Researcher: The target is a tail fiber assembly protein from Enterobacteriaceae, and the binder is a 90-residue minibinder.

Target sequence: MQNKYSPSMNTFFMAEFMRRYEQAGTLPDDAIEIPDEVFKEYTGEPPDGMMRVAGSDGLPAWAEIIYTQEPSAR

Starting binder: GKKTKKDVFVELFLEDNPEKTEEEARKILFGKPPMPPGLEYEIMGYQQDLVAFNRQFNIYPDRLTEEQLEIALDFQKDAIKEIKKLEKLR

In silico complex, binder last:
């Protein structure tokens, strides 16, 4: 089984737990299979001032945090 | 005492980052930028909870006890439920 990403939930589902997701009904309908490299990059620490978002292609992407310009997250 | 779901993630984070305090760990894992409240802000807040979940599993995929795993998967499920509720308000 492969790791999956849901753009609507902006989260990943681990291959190891796919049966548990199915039993619990947690897996969104839009979850897609993704490569391990994408999973590792976007589940790691974000670059400074960025957050993970669903890109326009339905894959994860980094976007700047633009709501308040407060530097408290540094 | 009883642990919250977030306490499990904080404990795991501190095992790999022993120089951090609990307050620092909570801010790194679950801190939200200071933004005005609104529907999209609340949805993003739960998405940040899912980011913290994903980060801990990327670090500890094989190290969770069965109890910790159950708590973590419940945390993911709960955040997804809250996002679905908020999306109905759009």

What is the site like?

Modeller: It includes a strand carrying target Thr11, Phe12 and Phe13, nearby Met9, Met14 and Phe17, and charged Arg20 and Arg52. The binder meets it mainly with its third and fourth helices. Every structure and binding outcome here is computed, not measured. Replacements are always in the binder, and each design is compared with the reference, the best so far.

Researcher: Binder Asn54 hydrogen-bonds to target Thr11, Arg52 and the Phe12 backbone. What does Asn54Asp do?

Modeller: It is predicted to bind better and becomes the reference. Asp54 keeps the bonds to Thr11 and Phe12 and forms a salt bridge with Arg52. The likely gain is a complementary charge added with almost no change in shape.

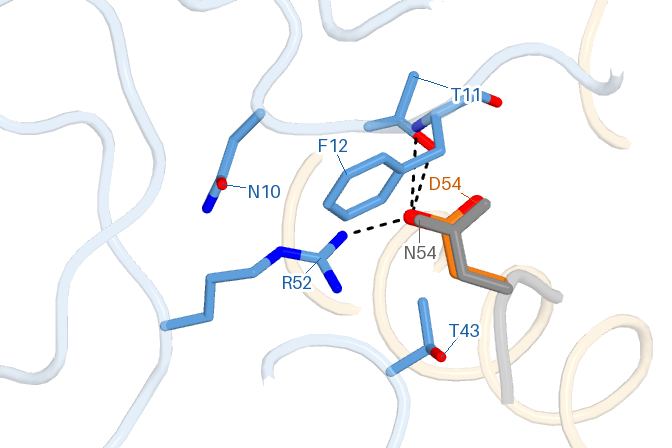
Asn54Asp near target Thr11, Phe12 and Arg52, with the old side chain gray, the new one orange and target residues blue. Dashes in these pictures mark polar contacts in a single prediction; only those that persist from model to model count as bonds in the text.

Researcher: What about Asp54Glu, Arg55Tyr, Lys84Arg and Glu87Lys together? Besides Asp54's network, Arg55 rests on target Glu45, Lys84 on Met9, and Glu87 grazes Ser8 and Met9.

Modeller: Computed binding is about level, so the reference stays. Glu54 preserves the network, Tyr55 only brushes target Thr43, and Arg84 and Lys87 hydrogen-bond to the backbone of Thr26 and Ser8, respectively. Gains and losses may cancel.

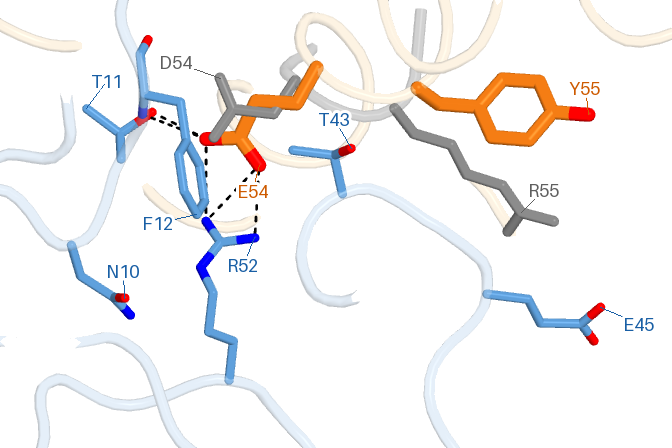
Asp54Glu and Arg55Tyr near target Thr11, Glu45 and Arg52.

Researcher: Take Lys20Tyr, Phe57Leu, Pro61His and Leu69Tyr. Binder Lys20 has no lasting contact, Phe57 lies against target Met14 and Phe17, Pro61 skims Glu16, and Leu69 touches Phe17.

Modeller: This design is predicted to bind better, and all four replacements carry forward. Leu57 and His61 sit against target Met14, Tyr69 meets Phe17, and Tyr20 finds no regular partner. His61 may add useful packing, but no single replacement can take the credit.

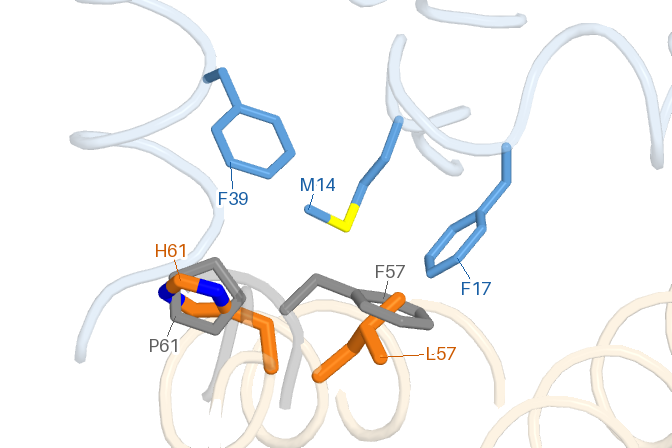
Phe57Leu and Pro61His near target Met14, Phe17 and Phe39.

Researcher: Binder Leu50 lies against target Thr11. How does Leu50Phe fare?

Modeller: Computed binding goes down sharply, and the replacement is dropped. No reliable bound arrangement emerges, so new contacts cannot be described. The ring may be too bulky this close to the target strand.

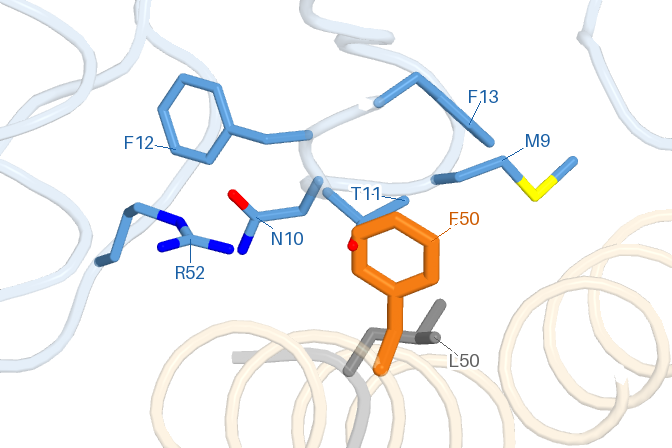
Leu50Phe overlaid on the reference pose, near target Met9, Thr11 and Arg52.

Researcher: And Gln47Met, Leu50Tyr, Tyr69Phe and Gln76Asn? Gln47 hydrogen-bonds to the target's Ser8 backbone and Gln76 to its Phe12 backbone, while Leu50 touches Thr11 and Tyr69 touches Phe17.

Modeller: The set is predicted to bind far worse and is discarded. Again the binder's placement is uncertain. Another ring at position 50 is a plausible cause, though altering either glutamine could also cost a hydrogen bond.

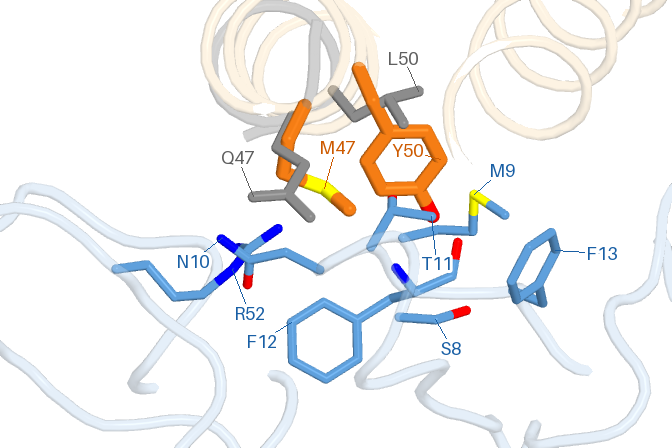
Leu50Tyr and Gln47Met overlaid on the reference pose, near target Ser8, Asn10 and Thr11.

Researcher: Pro33, in a binder loop, leans on target Tyr67. What comes of Pro33Leu?

Modeller: Predicted binding hardly moves, and proline stays. Leu33 leans on target Ile65 instead, apparently trading one hydrophobic contact for a comparable one.

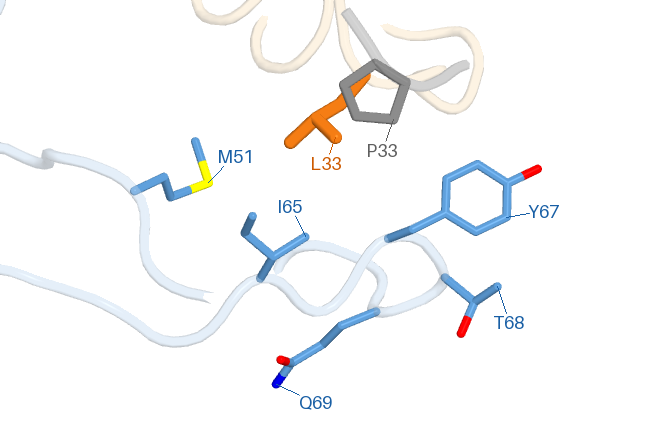
Pro33Leu near target Ile65, Tyr67 and Thr68.

Researcher: Binder Tyr69 sits against target Phe17. What happens with Tyr69Leu, restoring the starting residue?

Modeller: Computed binding goes up a great deal, making this the reference. Leu69 contacts both target Phe17 and Arg20. Along the same helix, binder Gln76 gains a hydrogen bond to Thr11, and Lys77 one to the target's Ala24 backbone. The smaller side chain probably lets the helix seat better, suggesting that the earlier group succeeded despite its tyrosine here.

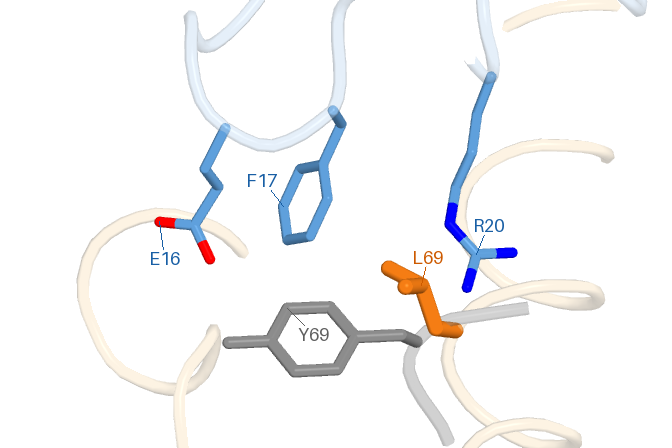
Tyr69Leu near target Glu16, Phe17 and Arg20.

Researcher: Binder Asn58 touches target Phe39 and Thr43. What does Asn58Arg bring?

Modeller: No real change in computed binding, so it is not kept. Arg58 still touches Phe39 and hydrogen-bonds to Thr43. Fixing a long, flexible side chain in place may cost what the bond earns.

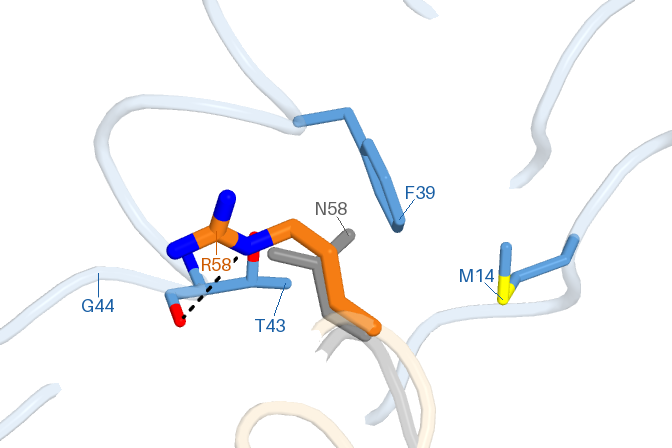
Asn58Arg near target Phe39, Thr43 and Gly44.

Researcher: How about Ile83His, where the isoleucine rests on target Met9?

Modeller: That design is predicted to bind worse, and Ile83 remains. His83 still reaches Met9, but binder Gln47 and Gln48 lose their hydrogen bonds to the target backbone. A polar ring is probably a poorer partner for methionine than an aliphatic side chain.

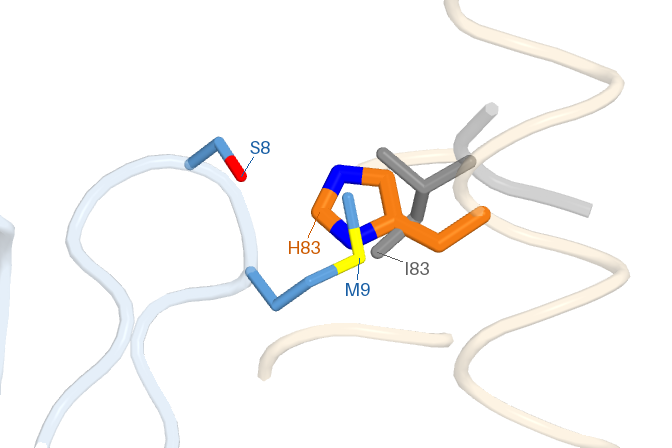
Ile83His near target Ser8 and Met9.

Researcher: Binder Ile80 covers target Met9 and Phe13. What is the result of Ile80Leu?

Modeller: The two are predicted to bind about equally, leaving the reference in place. Leu80 covers the same residues, so this patch seems to accept either branching pattern.

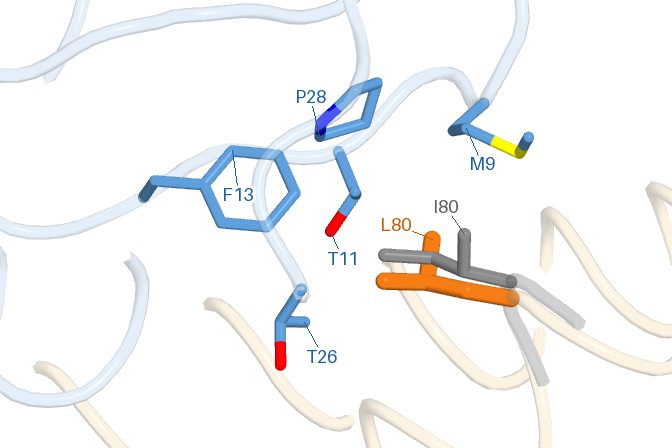
Ile80Leu near target Met9, Phe13 and Pro28.

Researcher: And Ile80Lys, at that same contact with Met9 and Phe13?

Modeller: Computed binding goes down steeply, so isoleucine stays. Lys80 touches target Met9 and Thr26 but leaves Phe13, as does binder Gln76. A charged tip likely steers away from the hydrophobic patch that isoleucine and leucine both cover.

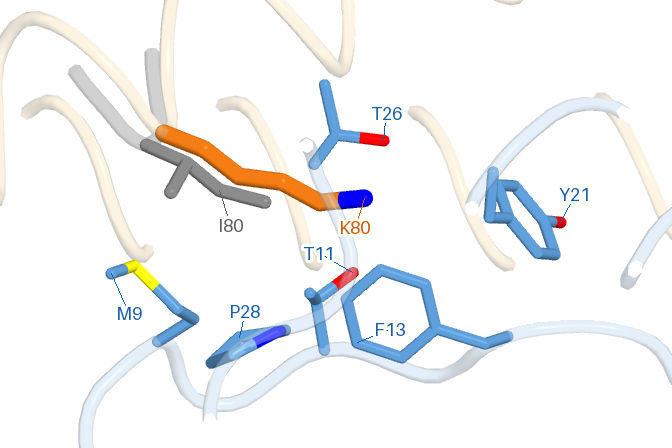
Ile80Lys near target Met9, Phe13 and Thr26.

Researcher: Binder Leu73 nestles among target Phe17, Arg20 and Tyr21. What does Leu73Gln do?

Modeller: It is predicted to bind worse and is set aside. Gln73 only grazes those residues, and binder Lys77 loses hold of target Ala24. An amide seems a poor substitute for leucine against these aromatic rings.

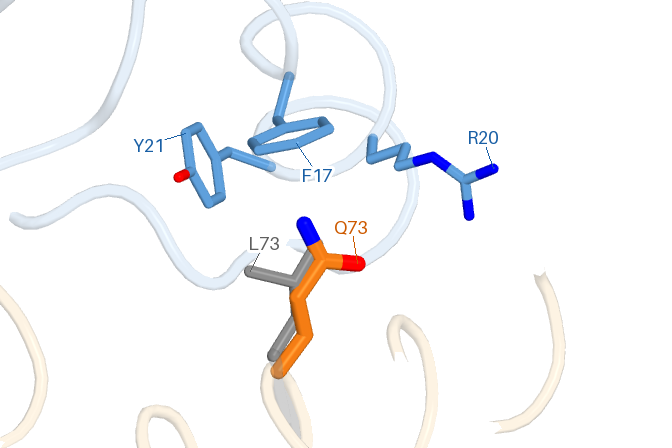
Leu73Gln near target Phe17, Arg20 and Tyr21.

Researcher: Binder Val51 lies against target Arg52. How does Val51Arg turn out?

Modeller: There is a large drop in computed binding, and valine is retained. Arg51 still touches Arg52, while binder Gln47 and Gln48 lose their bonds to the target backbone. Extra bulk and neighboring positive charges are both plausible causes.

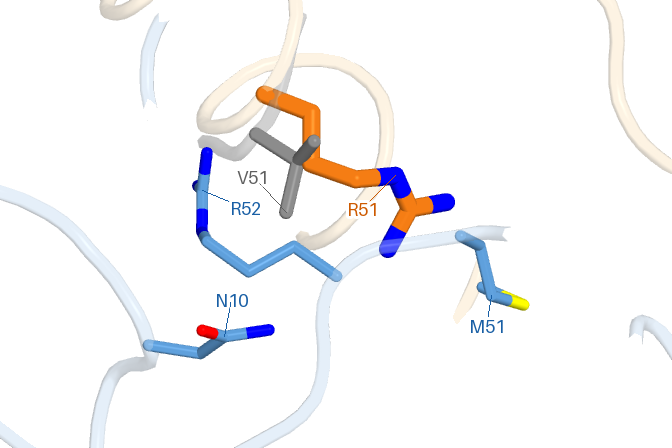
Val51Arg near target Asn10, Met51 and Arg52.

Researcher: Consider Tyr20Lys, Met35Phe, Leu57Phe and Glu87Tyr. Binder Tyr20 has no regular partner, Met35 touches target Tyr67, Leu57 now meets Met14 and Phe17, and Glu87 skims Ser8 and Met9.

Modeller: Computed binding is much the same, and none is adopted. Lys20 stays free, Phe35 only brushes Tyr67, Phe57 keeps leucine's partners, and Tyr87 hydrogen-bonds to the Ser8 backbone. Position 57 appears to accept either hydrophobic residue, though the other replacements could mask a difference.

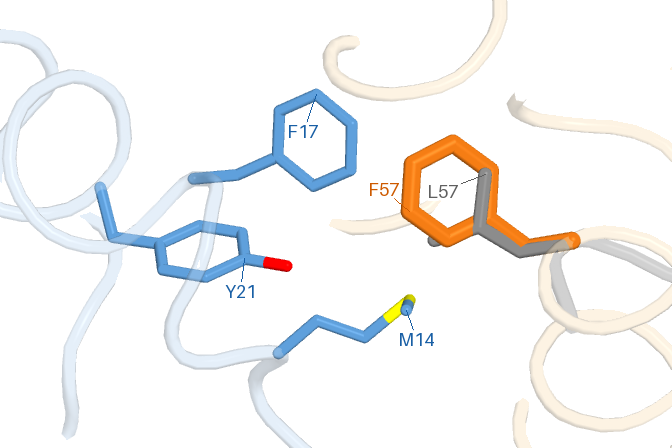
Leu57Phe near target Met14, Phe17 and Tyr21.

Researcher: Glu24, on the binder's second helix, makes no lasting target contact. What about Glu24Ala?

Modeller: The design is predicted to bind about as well, so the reference stands. The alanine finds no steady partner either, consistent with a position outside the interface.

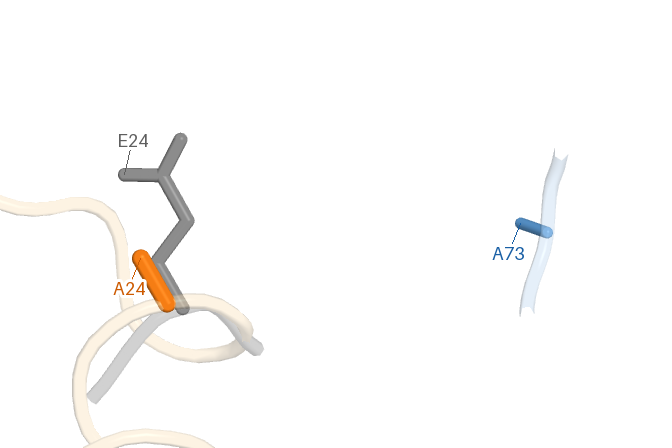
Glu24Ala with target Ala73.

Researcher: What of Ile28Val, Asp54Val, Lys84Arg and Glu87Asn? Ile28 has no stable contact, Asp54 bonds to target Thr11, Phe12 and Arg52, Lys84 touches Met9, and Glu87 grazes Ser8 and Met9.

Modeller: Together they are predicted to bind much worse and are dropped. Val54 touches target Phe12 and Phe39, without the hydrogen bonds or salt bridge. Arg84 keeps Met9, while Val28 and Asn87 hold nothing. Losing the polar network is the likeliest cause, although this design does not isolate it.

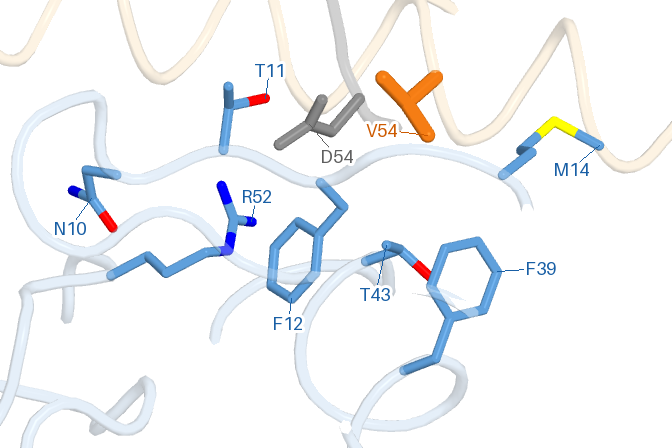
Asp54Val near target Thr11, Phe12, Phe39 and Arg52.

Researcher: Back at Asn58, against target Phe39 and Thr43, what does Asn58His give?

Modeller: Predicted binding holds steady, and asparagine stays. His58 keeps both partners, reaches target Lys40 and hydrogen-bonds to Thr43. As with arginine, that bond brings no clear benefit, so the position seems tolerant of different polar residues.

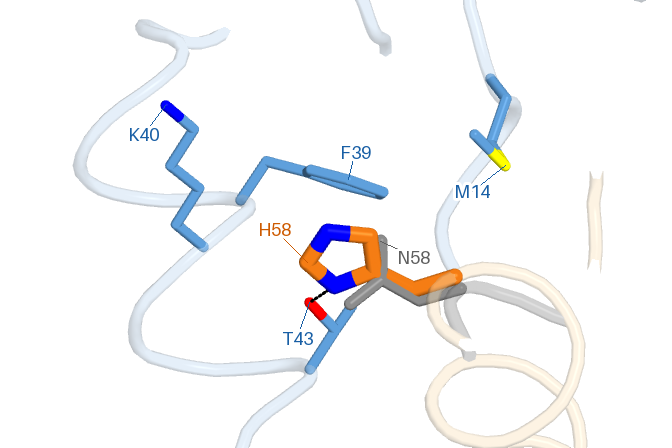
Asn58His near target Phe39, Lys40 and Thr43.

Researcher: How do Pro33Ser, Leu50Gly, Val51Gly and Glu87Lys fare? Pro33 touches target Tyr67 and Thr68, Leu50 meets Thr11, Val51 meets Arg52, and Glu87 skims Ser8 and Met9.

Modeller: Computed binding goes down heavily, and none carries forward. Ser33 shifts to target Ile65 and Lys87 bonds to the Ser8 backbone. The glycines scarcely reach Arg52, and binder Asp54 loses Thr11. Adjacent glycines probably remove packing and loosen the helix, though their share of the loss is uncertain.

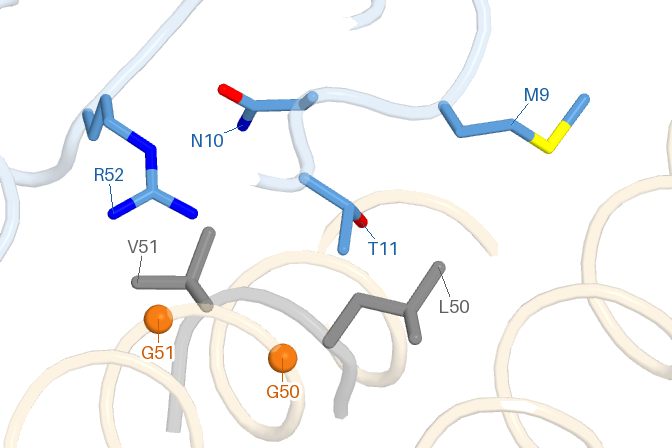
Leu50Gly and Val51Gly near target Asn10, Thr11 and Arg52.

Researcher: Binder Lys77 touches target Ala24 and Thr26 and hydrogen-bonds to the Ala24 backbone. What does Lys77Met do?

Modeller: It leaves computed binding essentially unchanged and is not kept. Met77 retains only the Thr26 contact, so the lysine's hydrogen bond appears dispensable.

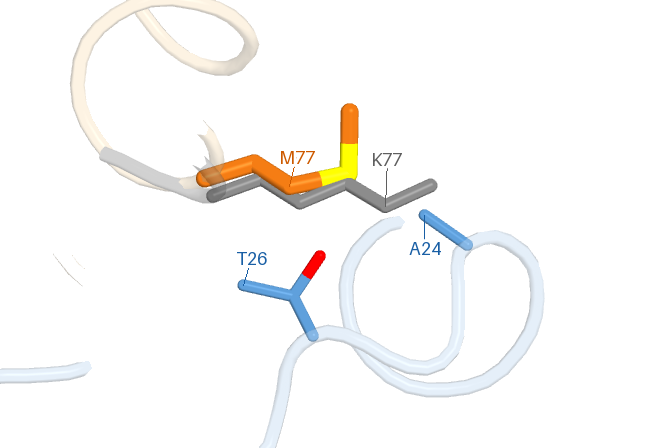
Lys77Met near target Ala24 and Thr26.

Researcher: Which design is best overall?

Modeller: The reference established by Tyr69Leu. It differs from the start by Lys20Tyr, Asn54Asp, Phe57Leu and Pro61His, is predicted to bind far better, and has a confidently modelled interface.

Final binder: GKKTKKDVFVELFLEDNPEYTEEEARKILFGKPPMPPGLEYEIMGYQQDLVAFDRQLNIYHDRLTEEQLEIALDFQKDAIKEIKKLEKLR

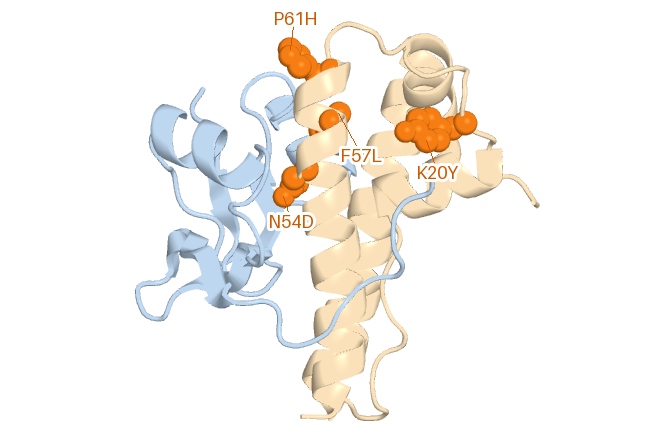
The final complex, with the target pale blue, the binder pale orange and side chains that differ from the start as orange spheres.

Researcher: What does this target want from a binder?

Modeller: The predictions favor an acidic residue at binder position 54, bonding to target Thr11 and the Phe12 backbone and pairing with Arg52. Beside it they favor Leu50 and Val51, aliphatic residues of modest size. Every better design also retains Gln47 and Gln76, which bond to the target backbone, though neither is replaced alone.

On the fourth helix, they favor leucines at 69 and 73 against target Phe17 and Arg20, isoleucine or leucine at 80 over Met9 and Phe13, and isoleucine at 83 on Met9. Binder positions 24, 33, 58 and 77 look more forgiving.

They disfavor rings at 50, tyrosine at 69, arginine at 51, and polar or charged residues at 73, 80 and 83. Less certainly, they argue against glycines at 50 and 51 and valine at 54.